The target is a GrdX family protein from an uncultured Gemella species. Its binding site is a largely helical surface, with a hydrophobic patch bordered by charged residues and loops.

Target sequence: MKLITNNPRFLKENFRDIEVEYHEVEYLDILKKVRDYVHENWEVVTHPLYGSVKPNETIYRSVVIRKNTELDVASINLISEAVGTFEKFRKNKEVPQWTDRVKDDFSVIDHDLLLNAIKRIL

Starting minibinder, 67 residues: QRARWKRFKEAIKRVFQFMKENGFVSEEAYKYYMSKLEKAPDDHDVLVEIYAKFMEAVENYLAAQNQ

In silico complex, binder last:
């Protein structure tokens, strides 16, 4: 399995069966990378909008994916909906100017949310 | 694990404080959700739900100001 993330806190993680793929990119770019993987026969293991926080209310996104032998239609639908949802929220709203301190707090929250999701998988 | 939950809860508190200080949420909503957070059991799902509801309140407050 792979973890596709823009959250640098995962660089310190050493998961047994999950390879961390870190990218210094924005939230939407993570979703688009996951979409590219899904079209290469990867399936989404954690929901791309995991957690109850709306897409445009955090700067971090982390998604676990797994290689499959064929296209997974459910994963195509989930990631397409996630991208569309994020683009709708971004188009309709100005994003607040986040301080470095609150960005760090968002990284802690994202990290913990995904660690909890991974625990439920394993 | 308890150290991660303490850090997680503290990060949530700082986000709540940031939103209130910058006028992104009403003082009433801030007080309500901060009180819920402080009274909450150390249960990850409970803390996540409080955080999500607060961020929803922030979103609704900001939307009302942009109409």
């Amino acid at each position: 399995m792979k973890l596709i993330t823009n959250n640098p806190r995962f660089l310190k993680e050493n998961f047994r069966d999950i390879e961390v793929e870190y990218h210094e990119v924005e939230y939407l770019d993570i979703l688009k990378k996951v979409r590219d993987y899904v079209h290469e026969n990867w399936e989404v293991v954690t929901h791309p909008l995991y957690g109850s926080v709306k897409p445009n209310e955090t700067i971090y996104r982390s998604v676990v994916i797994r290689k499959n032998t064929e296209l997974d239609v459910a994963s195509i639908n989930l990631i397409s909906e996630a991208v569309g949802t994020f683009e709708k929220f971004r188009k309709n709203k100005e994003v607040p100017q986040w301080t470095d301190r609150v960005k760090d707090d968002f990284s802690v929250i994202d990290h913990d949310l995904l660690l909890n999701a991974i625990k439920r998988i394993l | 694990q308890r150290a991660r939950w303490k850090r997680f809860k503290e990060a949530i508190k700082r986000v709540f404080q940031f939103m209130k200080e910058n006028g992104f949420v009403s003082e009433e909503a801030y007080k309500y959700y901060m009180s819920k957070l402080e009274k909450a059991p150390d249960d990850h799902d409970v803390l996540v739900e409080i955080y999500a509801k607060f961020m929803e309140a922030v979103e609704n407050y900001l939307a009302a100001q942009n109409q």

The binder's first and third helices lie against target Phe106, Ile109 and Leu113, with target Asp105 and Asp112 alongside. Every structure here is computed, and every effect comes from a prediction model's rating of the interface, not from measurement.

The first mutant, D45E with Y51R, is predicted to impair binding. Binder Asp45 originally forms a salt bridge with target Arg120, while binder Tyr51 rests against target Val53 and Ile109. The model cannot place the mutant reliably, but a charged arginine seems a poor match for those hydrophobic neighbours.

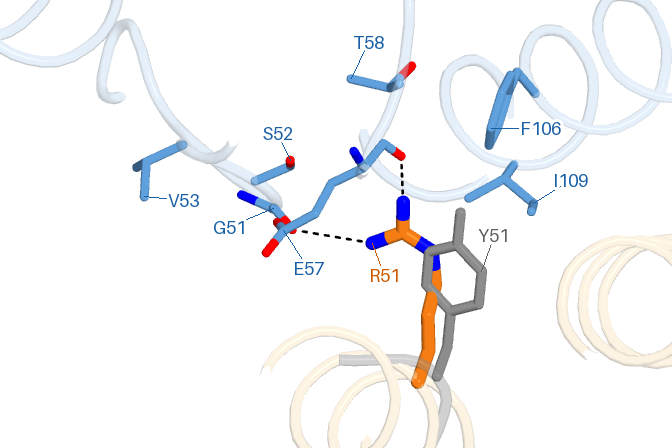
Y51R near target Val53, Phe106 and Ile109, with the old side chain gray, the new one orange and target residues blue. Dashes in these pictures mark polar contacts in a single prediction; the text goes by what most predictions agree on, which may be fewer bonds.

A11I with A63Q scores below the starting design. Binder Ala11 sits against target Asp105, Val108 and Ile109, whereas binder Ala63 only grazes target Lys93. Isoleucine may be too bulky for position 11, though there is no dependable pose to confirm it.

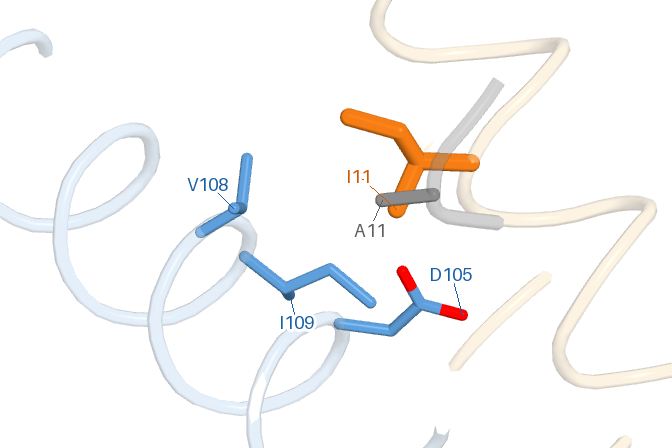
A11I beside target Asp105, Val108 and Ile109.

Combining F8W, I12V and R14L in helix 1 is predicted to diminish binding sharply. Binder Phe8 and Ile12 normally share target Ile109, and binder Arg14 pairs with target Asp105. The mutant's placement is uncertain, so either the reshaped packing or the missing charge could be responsible.

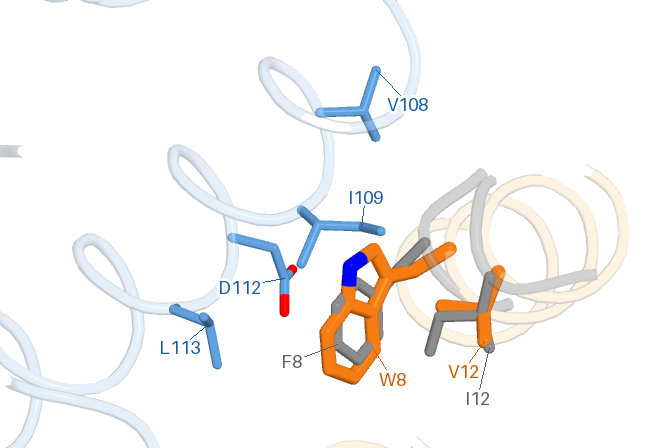
F8W and I12V laid onto the earlier pose, near target Ile109, Asp112 and Leu113.

V48G with E59S, both in helix 3, is predicted to improve binding, and this mutant becomes the current lead. Binder Glu59 has a salt bridge to target Lys93 but lies close to target Glu57. Serine gives up the bridge and hydrogen bonds to Glu57, plausibly relieving repulsion. Glycine loses most of valine's contact with target Leu113, which binder Phe8 now reaches. Neither substitution can be credited alone.

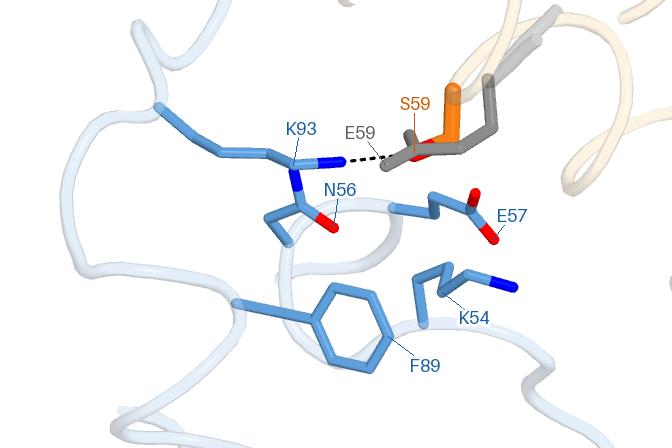
E59S among target Lys54, Glu57 and Lys93.

Adding F24M, D45E and A52L is predicted to boost binding, so all three carry forward. Binder Leu52 reaches from helix 3 to target loop residue Gly51, where alanine makes no consistent contact. Binder Met24 retains the contact with target Pro96, and binder Glu45 keeps the bridge to target Arg120. Filling space at position 52 is an attractive explanation, but it is not tested separately.

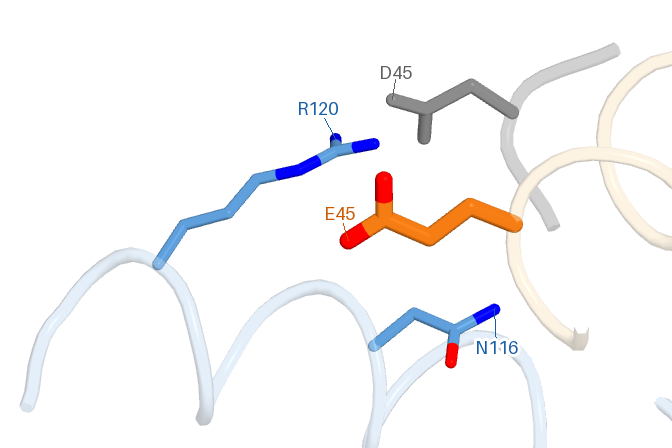
D45E beside target Asn116 and Arg120.

The E28R, H44N mutant scores above the current lead and replaces it. Binder Asn44 preserves histidine's hydrogen bond to target Asp112 and the backbone hydrogen bond with target Asn116. It packs less against Asp112, which binder Arg4 now touches, so the smaller residue may fit this polar spot better. Position 28, in helix 2, has no regular target contact either way, although an indirect effect is possible.

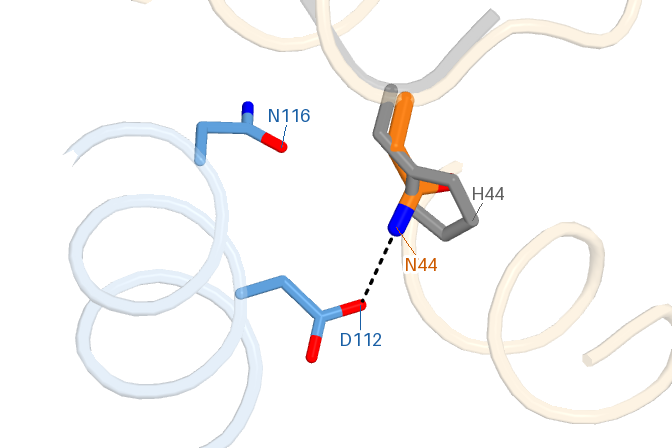
H44N with target Asp112 and Asn116.

M55G with N66D is much less likely to bind, by the model. Glycine removes binder Met55's packing against target Glu57, the pose shifts, and binder Ser59 loses its contacts with target Lys54 and Glu57. Binder Asn66 only brushes target Lys93, so the missing methionine, perhaps with a more flexible helix, is the likelier cause.

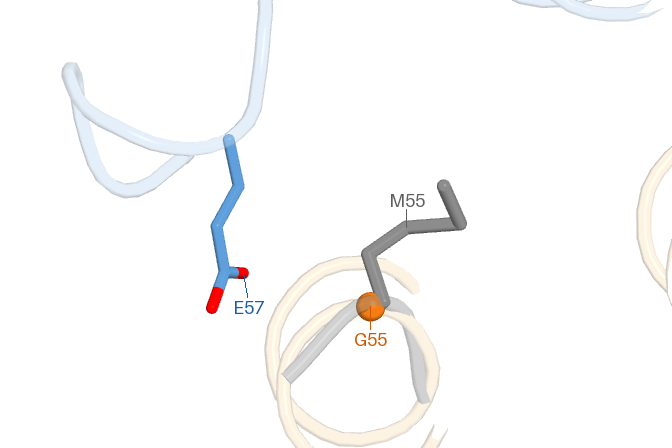
M55G near target Glu57, with the old binder laid onto the new pose.

Together, N44D, Y51H and L62Y are predicted to be very harmful. Binder Asp44 gains a salt bridge to target Lys119, and binder Tyr62 meets target Lys93. However, binder Tyr51 spans target Ile109 and Leu113 in the current lead, and histidine reaches only Ile109. New contacts at the rim may not compensate for poorer coverage of the hydrophobic centre.

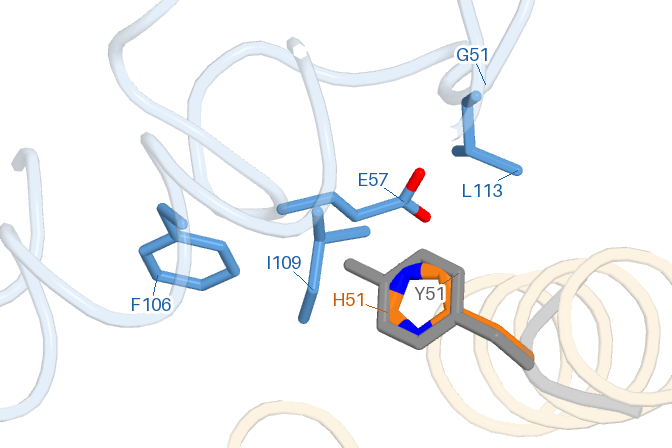
Y51H near target Phe106, Ile109 and Leu113.

F8L with M19I is predicted to diminish binding. Binder Leu8 keeps target Ile109 and Asp112 but loses Leu113, while binder Ile19 hardly reaches methionine's partner, target Trp98. Both helix 1 positions appear to benefit from the reach of their original side chains.

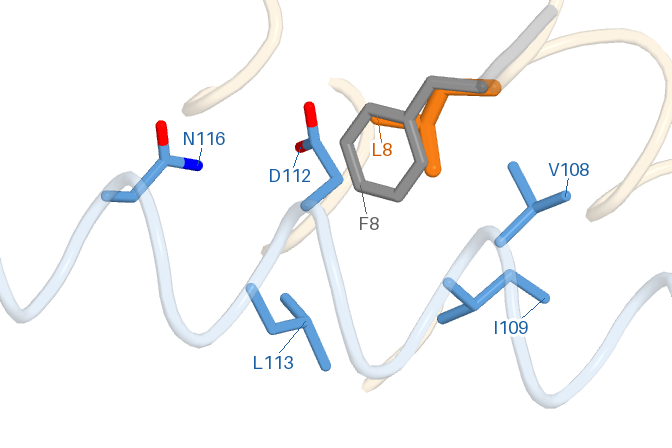
F8L facing target Ile109, Asp112 and Leu113.

The I12F, Y51F mutant scores far below the current lead. Binder Phe51 still covers target Ile109 and Leu113, but binder Phe12 has only a glancing contact with Ile109, despite being larger than isoleucine. The ring may fit poorly there, and losing the tyrosine hydroxyl could also contribute.

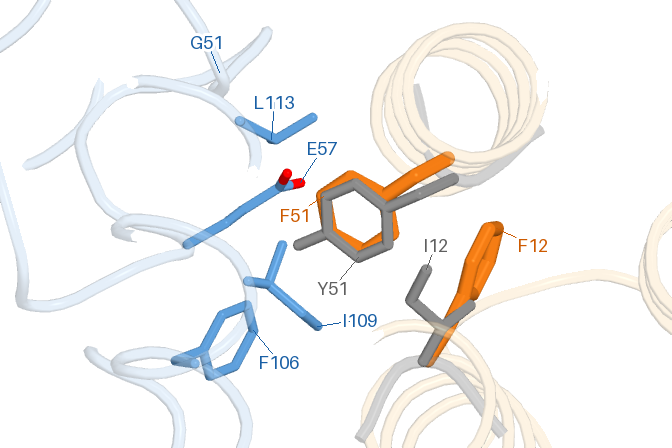
Y51F and I12F around target Phe106, Ile109 and Leu113.

Pairing F8L with Y51F is predicted to impair binding. Binder Leu8 again loses target Leu113, while binder Phe51 keeps tyrosine's partners and adds target Phe106. The drop is smaller than in the previous mutant, which suggests that I12F carries a cost of its own.

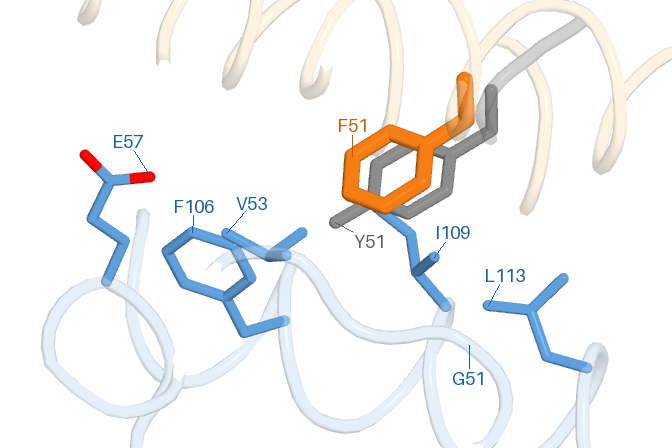
Y51F with target Val53, Phe106, Ile109 and Leu113.

R7G with Y51M is predicted to impair binding severely. Binder Arg7 leans on target Val108, although it also lies near the like charge of target Arg9. Glycine removes that side chain and may loosen helix 1, while methionine replaces the ring over the hydrophobic patch. No trustworthy complex emerges to distinguish these explanations.

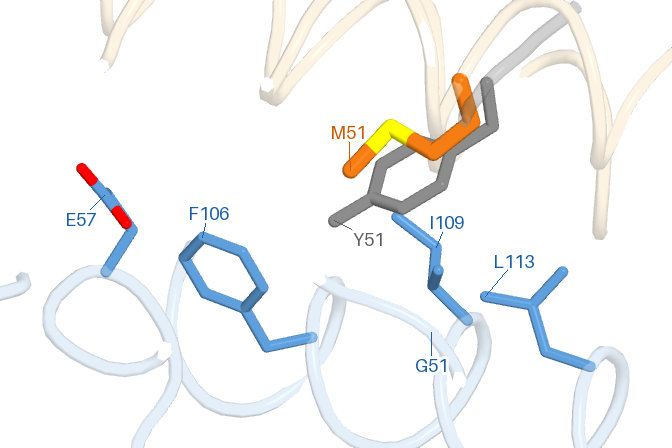
Y51M near target Phe106, Ile109 and Leu113.

The combination of R4H, F18Y and S59N is predicted to be harmless but brings no gain, so the current lead stays. Binder Tyr18 lies against target Trp98 and Val102 just as phenylalanine does. Binder His4 loses most of arginine's contacts, and binder Asn59 trades target Lys54 and Glu57 for Val53. These positions may be tolerant, or their effects may cancel.

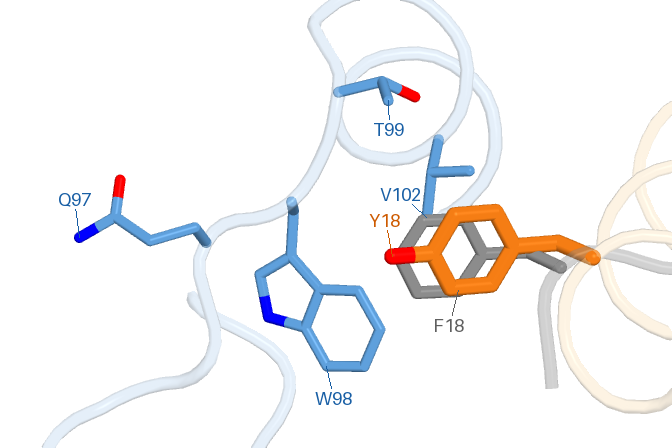
F18Y beside target Trp98 and Val102.

With F8Y and M19V, the design is less likely to bind, by the model. Binder Tyr8 loses phenylalanine's contact with target Leu113, and binder Val19 no longer holds target Trp98. Added polarity at position 8 and shorter reach at position 19 are both plausible causes.

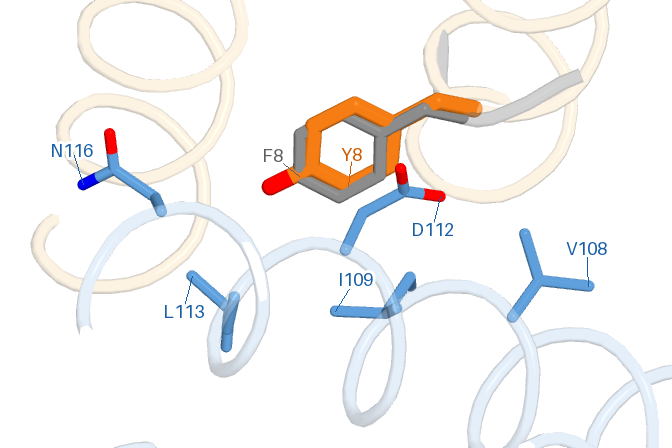
F8Y facing target Ile109, Asp112 and Leu113.

R14Q with L62A scores far below the current lead. Binder Arg14 lies along target Arg101 and forms a salt bridge with target Asp105, which neutral glutamine cannot reproduce. Binder Leu62 has no persistent target contact, so suspicion falls on the lost bridge. Still, the mutant has no reliable pose, and L62A could affect the binder's own fold.

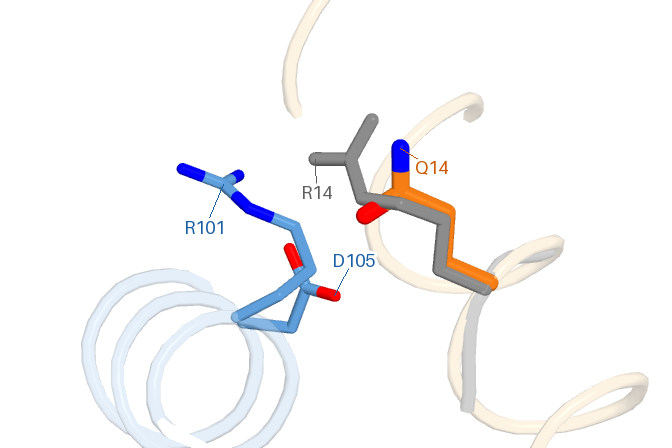
R14Q laid onto the earlier pose, beside target Arg101 and Asp105.

The R4Y, A11S, Y51F mutant is predicted to be harmful. Binder Ser11 keeps alanine's contacts and adds a hydrogen bond to target Asp105, but binder Tyr4 only skims arginine's partners, target Asp112 and Leu115. Binder Phe51 retains tyrosine's packing. Looser contact at position 4 may matter, though the contacts do not settle the cause.

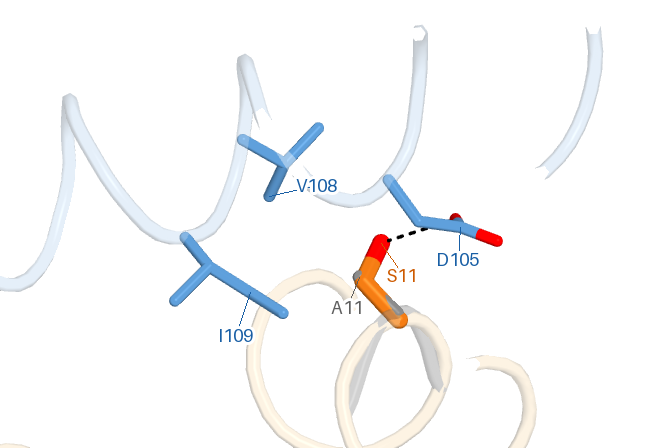
A11S beside target Asp105, Val108 and Ile109.

The best design overall carries F24M, E28R, H44N, D45E, V48G, A52L and E59S. It scores far above the start and has a confidently predicted interface.

Final sequence: QRARWKRFKEAIKRVFQFMKENGMVSERAYKYYMSKLEKAPDDNEVLGEIYLKFMEAVSNYLAAQNQ

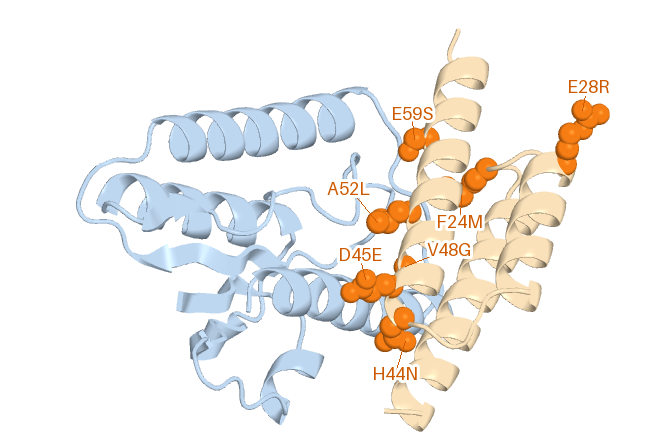
The final complex, with the target pale blue, the binder pale orange and side chains that differ from the start as orange spheres.

For this target, the predictions favor hydrophobic coverage centred on its Ile109 and Leu113. On binder helix 1, that means Phe8, a small Ala11 and aliphatic Ile12 and Val15, with an aromatic residue at 18 and a long Met19 reaching target Trp98. On helix 3, they favor Tyr51 over the patch, Leu52 against target Tyr50, Gly51 and Leu113, and Met55 against target Glu57.

Around that centre, the favored binder has Arg14 for target Asp105, Asn44 for target Asp112 and Asn116, an acid at 45 for target Arg120, and a neutral polar residue at 59 near target Glu57. Since the substitutions come in groups, each preference is an inference. The predictions argue against enlarging binder positions 11 and 12, neutralizing Arg14, shortening Met19, replacing Phe8 or Tyr51, and putting glycine at 7 or 55.